Mutating a nanobody against holo-ACP synthase

The target was holo-ACP synthase from an unclassified Symploca, possibly a single domain of it: MPISRALPNQILIGYDIQSIKELQSKSALLSSPNFFSEYERNYCLKKKEPTASFAGILCVKEAFIKAISGISGIPYFTFSDFEVRHSYNGRPKVLLKGHISQWCEARAIDIDVSISHSGGFAAATVLLYIKGNVCEKGKLCEE

The starting nanobody, numbered sequentially along its chain: QVQLQESGGGLVQAGGSLRLSCAASGNISNFFIMGWYRQAPGKEREFVAAIFRSGVTNYADSVKGRFTISRDNAKNTVYLQMNSLKPEDTAVYYCASDLLEYWGQGTQVTVSS

Backbone model:
Amino acid sequence: MPISRALPNQILIGYDIQSIKELQSKSALLSSPNFFSEYERNYCLKKKEPTASFAGILCVKEAFIKAISGISGIPYFTFSDFEVRHSYNGRPKVLLKGHISQWCEARAIDIDVSISHSGGFAAATVLLYIKGNVCEKGKLCEE
Amino acid sequence: QVQLQESGGGLVQAGGSLRLSCAASGNISNFFIMGWYRQAPGKEREFVAAIFRSGVTNYADSVKGRFTISRDNAKNTVYLQMNSLKPEDTAVYYCASDLLEYWGQGTQVTVSS
């Protein structure tokens, strides 16, 4: 019997920190549909400190960009291709759109996110969990 | 108010190279994203390349491997190095920041066959 080995799952991580004060001077950015969806804006504007909530969402988007930067073949994407949603228990979740959504679905990529605020900063971690046909680092599975 | 000014366009034969520059009047390290877009006659404006504040880059499929975006924060300038130019690269090229909130006047690139 030939010896077979289980292929390892691939985990990629992105991390970002954002000054809340920096965003307070950028009101045009906070109202831009190129950065934040109407859903995200409505969510943030209902919070006790809206700019802190915007900073958290921006951190998720930037952390995601960092997490995928090492993967070859990534299609064009921008901040409007990500929408951060919150479940009914308050946990953040990323909804992808456009070509990046299709690209991630084809690869069965799972996305987990966490947001924290402290000391005038927002921070976020994005974890990408990739299952399936990725065989070796730097090498695609042939079949 | 930030002003963006493109330069470096011109006429070039297919297979040639050009380097576009985008000079900003303000500190470009404050932008989350800067990029290049282009518009050919009778067509919609299309994305070419972007560089995020983190240094991560993204390219349209049609220019991958031929074009390189870069920036020099000390000079407040973003560059687009265009190699192996094709006639279909003929367009007005625009520099933009923060996903089209600030926009240059454009520079013409014409690639002859």
């Amino acid at each position: 019997m030939p010896i077979s080995r289980a292929l390892p799952n691939q985990i990629l991580i992105g991390y970002d920190i954002q000054s809340i004060k920096e965003l307070q001077s950028k009101s045009a950015l906070l109202s831009s549909p190129n950065f934040f969806s109407e859903y995200e804006r409505n969510y943030c504007l209902k919070k006790k400190e809206p700019t802190a909530s915007f900073a958290g969402i921006l951190c998720v988007k930037e952390a995601f960009i960092k997490a995928i930067s090492g993967i070859s073949g990534i299609p064009y994407f921008t901040f409007s291709d990500f929408e951060v949603r919150h479940s009914y228990n308050g946990r953040p979740k990323v909804l992808l759109k456009g070509h990046i959504s299709q690209w991630c679905e084809a690869r069965a990529i799972d996305i987990d996110v966490s947001i924290s605020h402290s000391g005038g900063f927002a921070a976020a971690t994005v974890l990408l969990y990739i299952k399936g046909n990725v065989c070796e680092k730097g090498k695609l599975c042939e079949e | 108010q930030v002003q963006l000014q493109e330069s470096g366009g011109g006429l070039v034969q297919a297979g040639g190279s050009l380097r576009l520059s985008c000079a900003a009047s303000g500190n470009i390290s404050n932008f989350f994203i800067m990029g290049w877009y282009r518009q050919a006659p009778g067509k919609e404006r299309e994305f070419v390349a972007a560089i995020f504040r983190s240094g991560v880059t993204n390219y349209a499929d049609s220019v991958k491997g031929r074009f390189t975006i870069s920036r020099d924060n000390a000079k407040n300038t973003v560059y687009l190095q265009m190699n192996s130019l094709k006639p279909e690269d003929t367009a007005v090229y625009y520099c933009a920041s923060d996903l089209l909130e600030y926009w240059g006047q454009g520079t013409q690139v014409t690639v002859s066959s």

All structures and binding effects here were computed, and only experiments could confirm them.

The first trial changed L to T at position 100, in the nanobody's CDR3, where the leucine had no steady contact with the target. The mutation was predicted to be tolerated, with no real gain, and the starting design stayed as the template. The threonine hydrogen-bonded to target N34. A hydrogen bond near the edge of an interface may add little, since it replaces bonds to water.

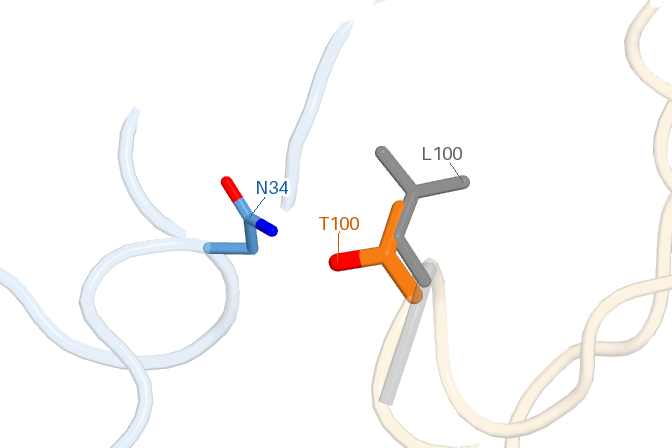
L to T at position 100 beside target N34, with the old side chain in gray, the new one in orange and target residues in blue. The close-ups each come from a single predicted structure, whose polar contacts are dashed; a bond that most other predictions lack is treated as absent in the text.

The second trial combined F to Y at position 32 in CDR1 with F to T at position 52 in CDR2. F32 had rested against target Q18, L23, L29, F35 and L58, and F52 against target I65, F77 and F79. The pair came out far behind in the prediction, and no reliable binding pose emerged. A small, polar threonine would probably cover the hydrophobic patch poorly, although either mutation could have been responsible.

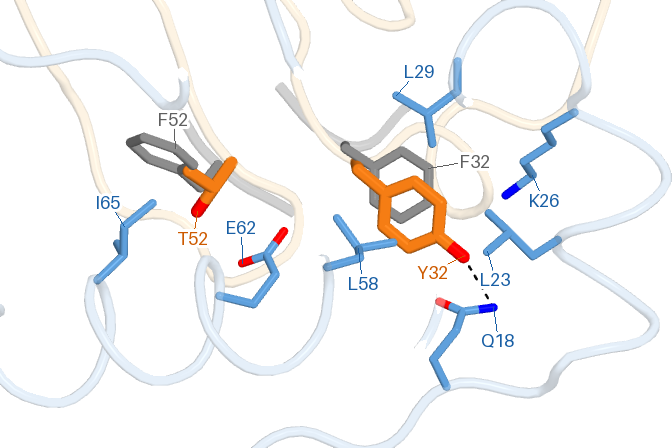
F to Y at position 32 and F to T at position 52, with target Q18, L29, L58 and I65.

The third trial again made F to Y at position 32, now with F to L at position 52, altering the same two rings and their largely hydrophobic contacts. This variant also ranked far worse and could not be placed on the target with confidence. Leucine is hydrophobic but lacks a flat aromatic face. Because both trials shared Y32, they could not show which position was at fault.

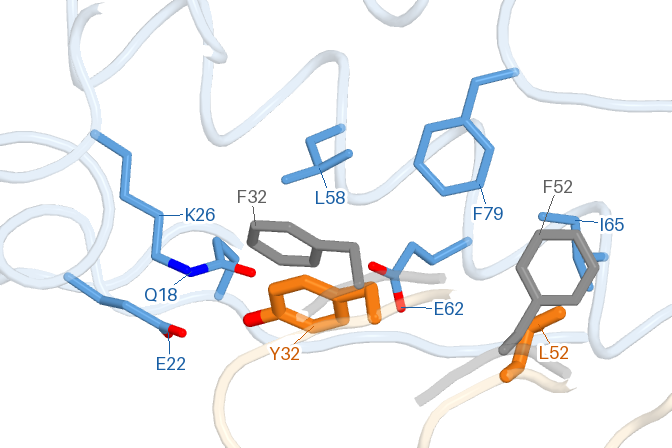
F to Y at position 32 and F to L at position 52, overlaid on the earlier pose with target Q18, L58, I65 and F79.

The fourth trial made a single mutation in CDR3, D to T at position 98. The aspartate had lain against target F35. The change was predicted to be severely damaging, leaving the pose uncertain. The contact with F35 hardly explains so large an effect; the aspartate may have helped to shape the loop.

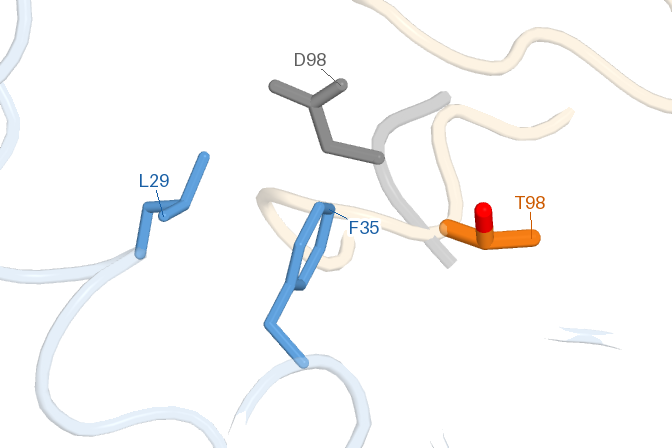
D to T at position 98, overlaid on the earlier pose with target L29 and F35.

In the fifth trial, F to G at position 32 removed the ring that sat among target Q18, L23, L29, F35 and L58. The variant underperformed badly in silico and had no dependable pose. Glycine has no side chain to fill that space and also loosens the backbone, so this result suggested that position 32 needed bulk.

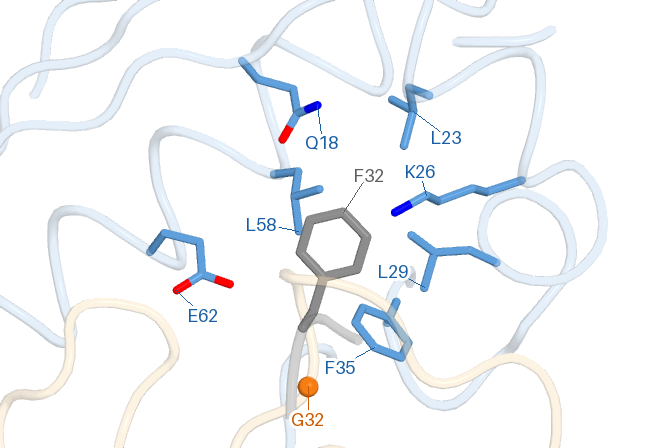
F to G at position 32, with target Q18, L23, L29, F35 and L58.

The sixth trial paired two CDR2 mutations, F to L at position 52 and N to A at position 58. Beside the patch covered by F52, the nanobody's N58 had touched target Y76 and F77. Together they were expected to hurt binding greatly, and the model settled on no convincing pose. Both side chains became smaller, which may have left too little contact around target F77.

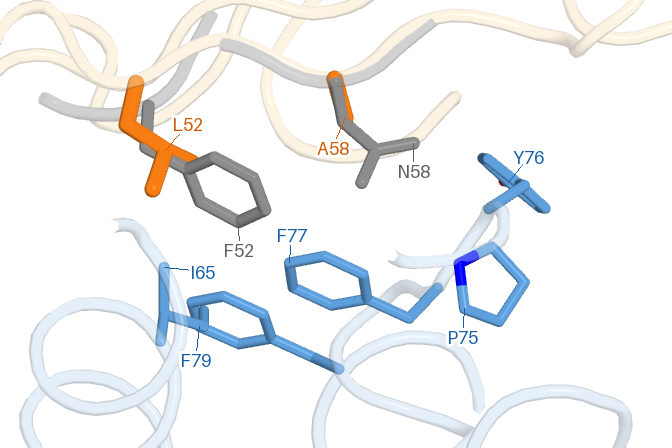
F to L at position 52 and N to A at position 58, overlaid on the earlier pose with target I65, Y76, F77 and F79.

The seventh trial tested F to N at position 52 with N to I at position 58, the two residues that shared target F77. The design ranked far below the template, again without a trustworthy pose. The polar and hydrophobic characters had traded places, and an amide was probably a poor partner for target I65, F77 and F79.

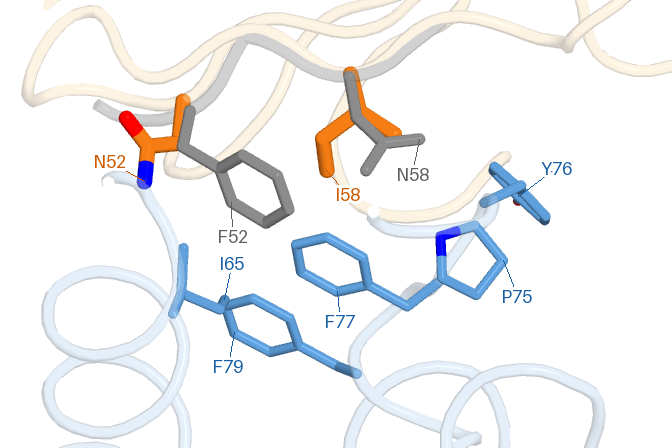
F to N at position 52 and N to I at position 58, overlaid on the earlier pose with target I65, Y76, F77 and F79.

The eighth trial returned to those residues and their contacts around target F77, with F to V at position 52 and N to V at position 58. The prediction put it far behind, and its placement was unresolved. Every variant lacking F52 had now fared poorly, which pointed to that ring, though each had carried a second mutation.

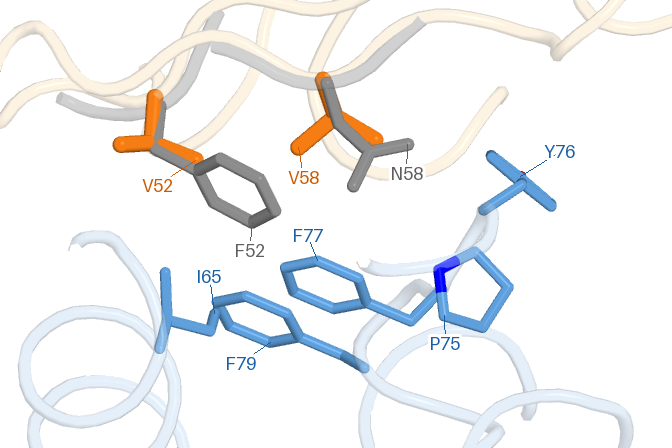
F to V at position 52 and N to V at position 58, overlaid on the earlier pose with target I65, Y76, F77 and F79.

The ninth trial joined F to Y at position 32 with L to Y at position 99 in CDR3. F32 occupied the site around target L29, F35 and L58. L99 touched target N34, F35, T78 and F79 and made a backbone hydrogen bond with N34. The pair came out ahead in the prediction and became the template. Y32 hydrogen-bonded to target Q18 and lay against L29, F35, L58 and E62, while Y99 kept the leucine's contacts. The nanobody's R53 lost its salt bridge to target E22. Tyrosine plausibly suited a hydrophobic site with polar neighbors, but the gain could not be assigned to either mutation. The result also shifted suspicion for the second and third trials toward position 52.

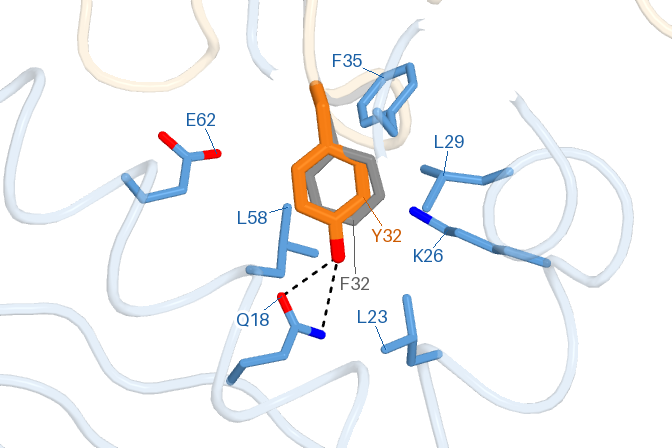
F to Y at position 32, with target Q18, L29, F35, L58 and E62.

The tenth trial introduced N to Y at position 58 and Y to W at position 99. In the new template N58 only grazed target P75 and Y76, while Y99 contacted target N34, F35, T78 and F79. The combination ranked worse and was dropped. Y58 reached target I74, and W99 retained the tyrosine's contacts while adding a hydrogen bond to the backbone of target F77. These contacts did not account for the decline, though one of the larger rings may have fitted awkwardly.

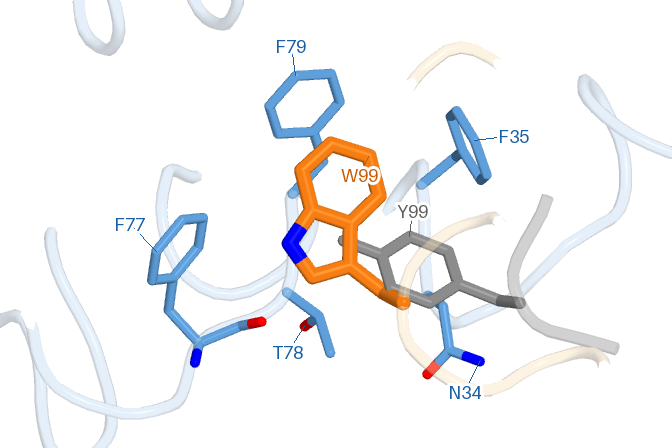
Y to W at position 99, with target N34, F35, F77, T78 and F79.

The eleventh trial changed E to Q at position 101 in CDR3, where the glutamate by then only brushed target S32. This was predicted to be advantageous, and the template took on Q101. The glutamine formed a hydrogen bond with S32. Removing the charge may have mattered as much as that bond, since a neutral side chain is easier to draw out of water next to target A28 and L29.

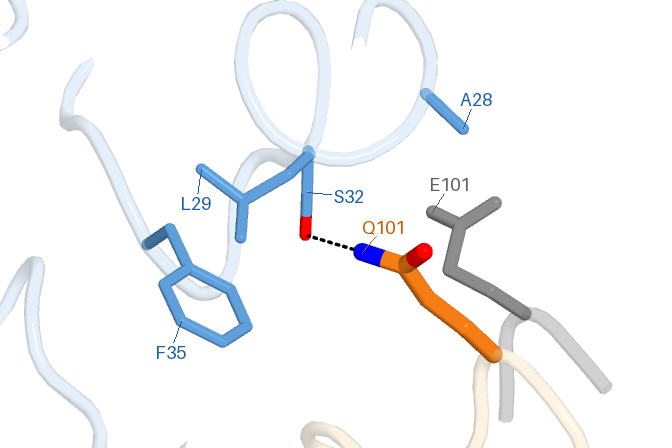
E to Q at position 101, with target A28, L29, S32 and F35.

The twelfth trial combined Y to F at position 32, a reversion, with Y to S at position 59 in CDR2. Y32 had hydrogen-bonded to target Q18, and Y59 had made slight contact with target I74. The variant underperformed by a wide margin in silico. F32 stayed in its site without the hydrogen bond, and S59 made no lasting contact. Elsewhere, Y99 lost touch with target F79 and Q101 lost its bond to target S32. The missing hydroxyl at position 32 may have contributed, but so may the loss of a ring supporting CDR2.

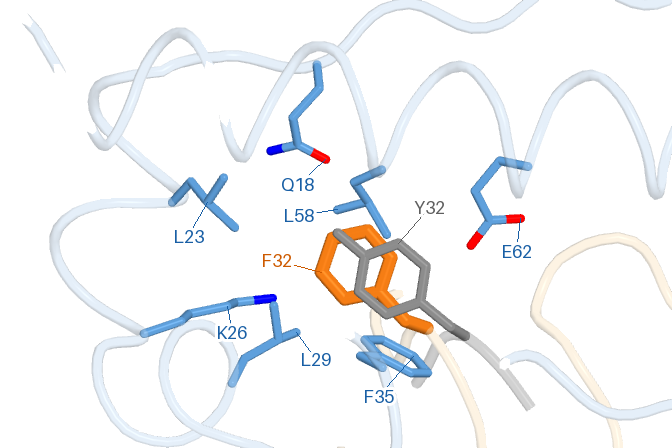
Y to F at position 32, with target Q18, K26, L29, F35 and L58.

The thirteenth trial made T to L at position 57 in CDR2 and Q to L at position 101. T57 had no steady target contact, whereas Q101 hydrogen-bonded to target S32. This design ranked better, and both mutations were carried forward. L57 stayed clear of the target, while L101 gave up the hydrogen bond and settled against target A28 and L29. That hydrophobic contact was the likelier source of the gain, although an indirect effect of L57 could not be excluded.

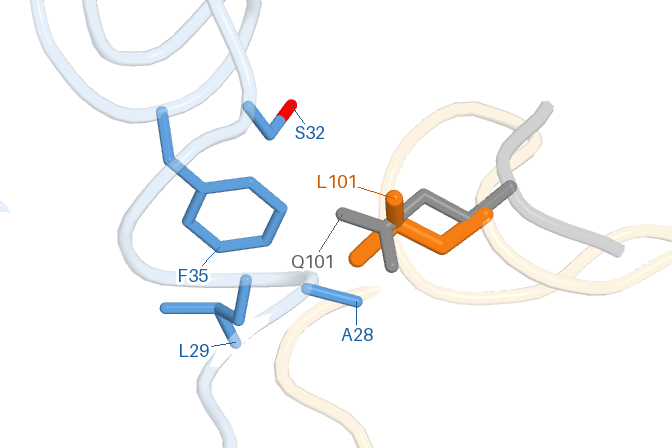
Q to L at position 101, with target A28, L29, S32 and F35.

The fourteenth trial tested I to Y at position 33 in CDR1 and L to G at position 100. Neither original residue touched the target consistently. The pair outperformed the template in silico and replaced it. Y33 only skimmed target Y76, G100 made no steady contact, and the nanobody's N58 lost a hydrogen bond to the backbone of target I74. Direct contacts offered little explanation, so the mutations may have acted through loop shape.

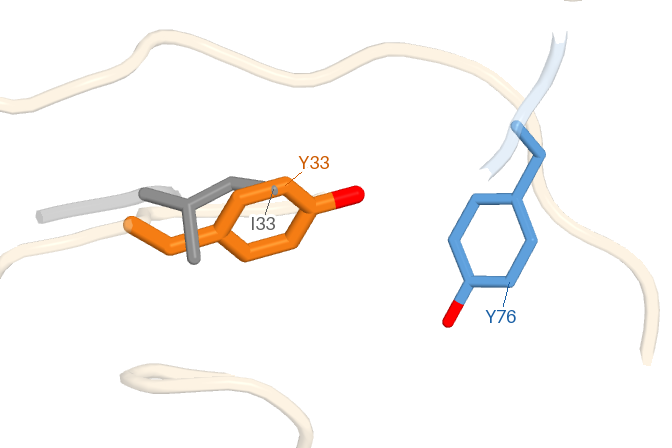
I to Y at position 33, with target Y76.

The fifteenth trial changed only F to M at position 52, replacing the ring that lay on target I65, F77 and F79. It was expected to hurt binding, and the template kept F52. Methionine reached I65 and F77 but not F79. N58 regained its bond to the backbone of target I74, while Y99 lost its backbone bond with target N34 and its contact with target Y76. With the position tested alone, a flexible hydrophobic chain appeared to be an incomplete substitute for the ring.

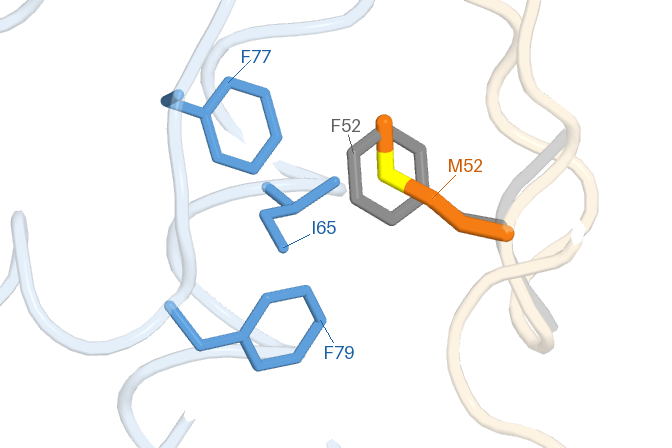
F to M at position 52, with target I65, F77 and F79.

The sixteenth trial made Y to I at position 99. In this template Y99 touched target N34, F35, Y76, F77, T78 and F79, with a backbone hydrogen bond to N34 and another bond to the backbone of F77. The mutation was predicted to be highly damaging. Isoleucine kept the N34 bond and the contacts with N34, F35 and F79, but lost the rest. New contacts from N58 to target Y76 and F77 did not compensate. The shorter side chain probably could not span the site as tyrosine had.

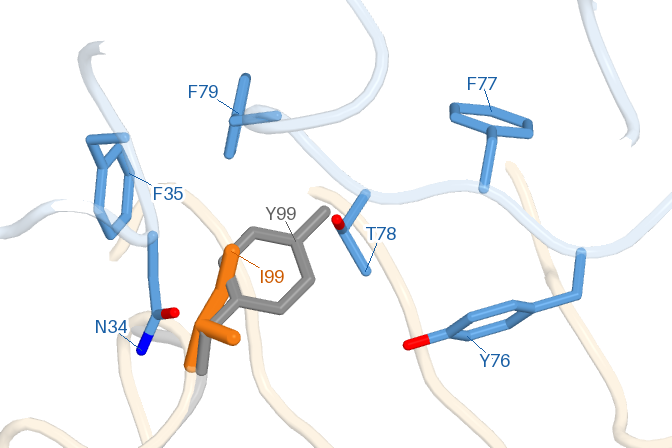
Y to I at position 99, with target N34, F35, Y76, F77, T78 and F79.

The best design was therefore the template from the fourteenth trial, carrying Y32, Y33, L57, Y99, G100 and L101. It ranked far better than the start and had a confidently predicted interface: QVQLQESGGGLVQAGGSLRLSCAASGNISNFYYMGWYRQAPGKEREFVAAIFRSGVLNYADSVKGRFTISRDNAKNTVYLQMNSLKPEDTAVYYCASDYGLYWGQGTQVTVSS

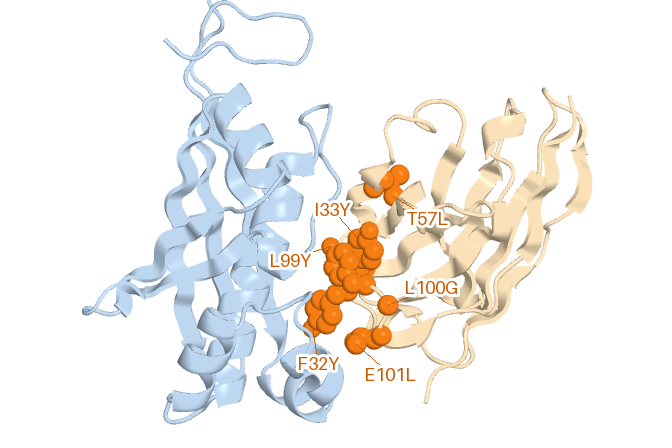
The final complex, with the target in pale blue, the nanobody in pale orange and side chains that differ from the start as orange spheres.

For this target, the predictions favored three aromatic anchors on the nanobody. Tyrosine at position 32 filled the site formed by target L29, F35 and L58 and hydrogen-bonded to Q18. Phenylalanine at position 52 covered target I65, F77 and F79. Tyrosine at position 99 stretched from target N34 and F35 to the segment from Y76 to F79. Around these anchors, the predictions favored keeping D98 and placing an uncharged residue at position 101, with leucine against target A28 and L29 in the best design. Binder N30, F47, R53, S54, V56 and N58 supplied further contacts, but none was tested alone.

The predictions argued against shrinking any of the anchors, even to another hydrophobic residue, and against enlarging positions 58 and 99 together. An added hydrogen bond did not by itself ensure a better ranking, and well-fitted rings appeared to matter more.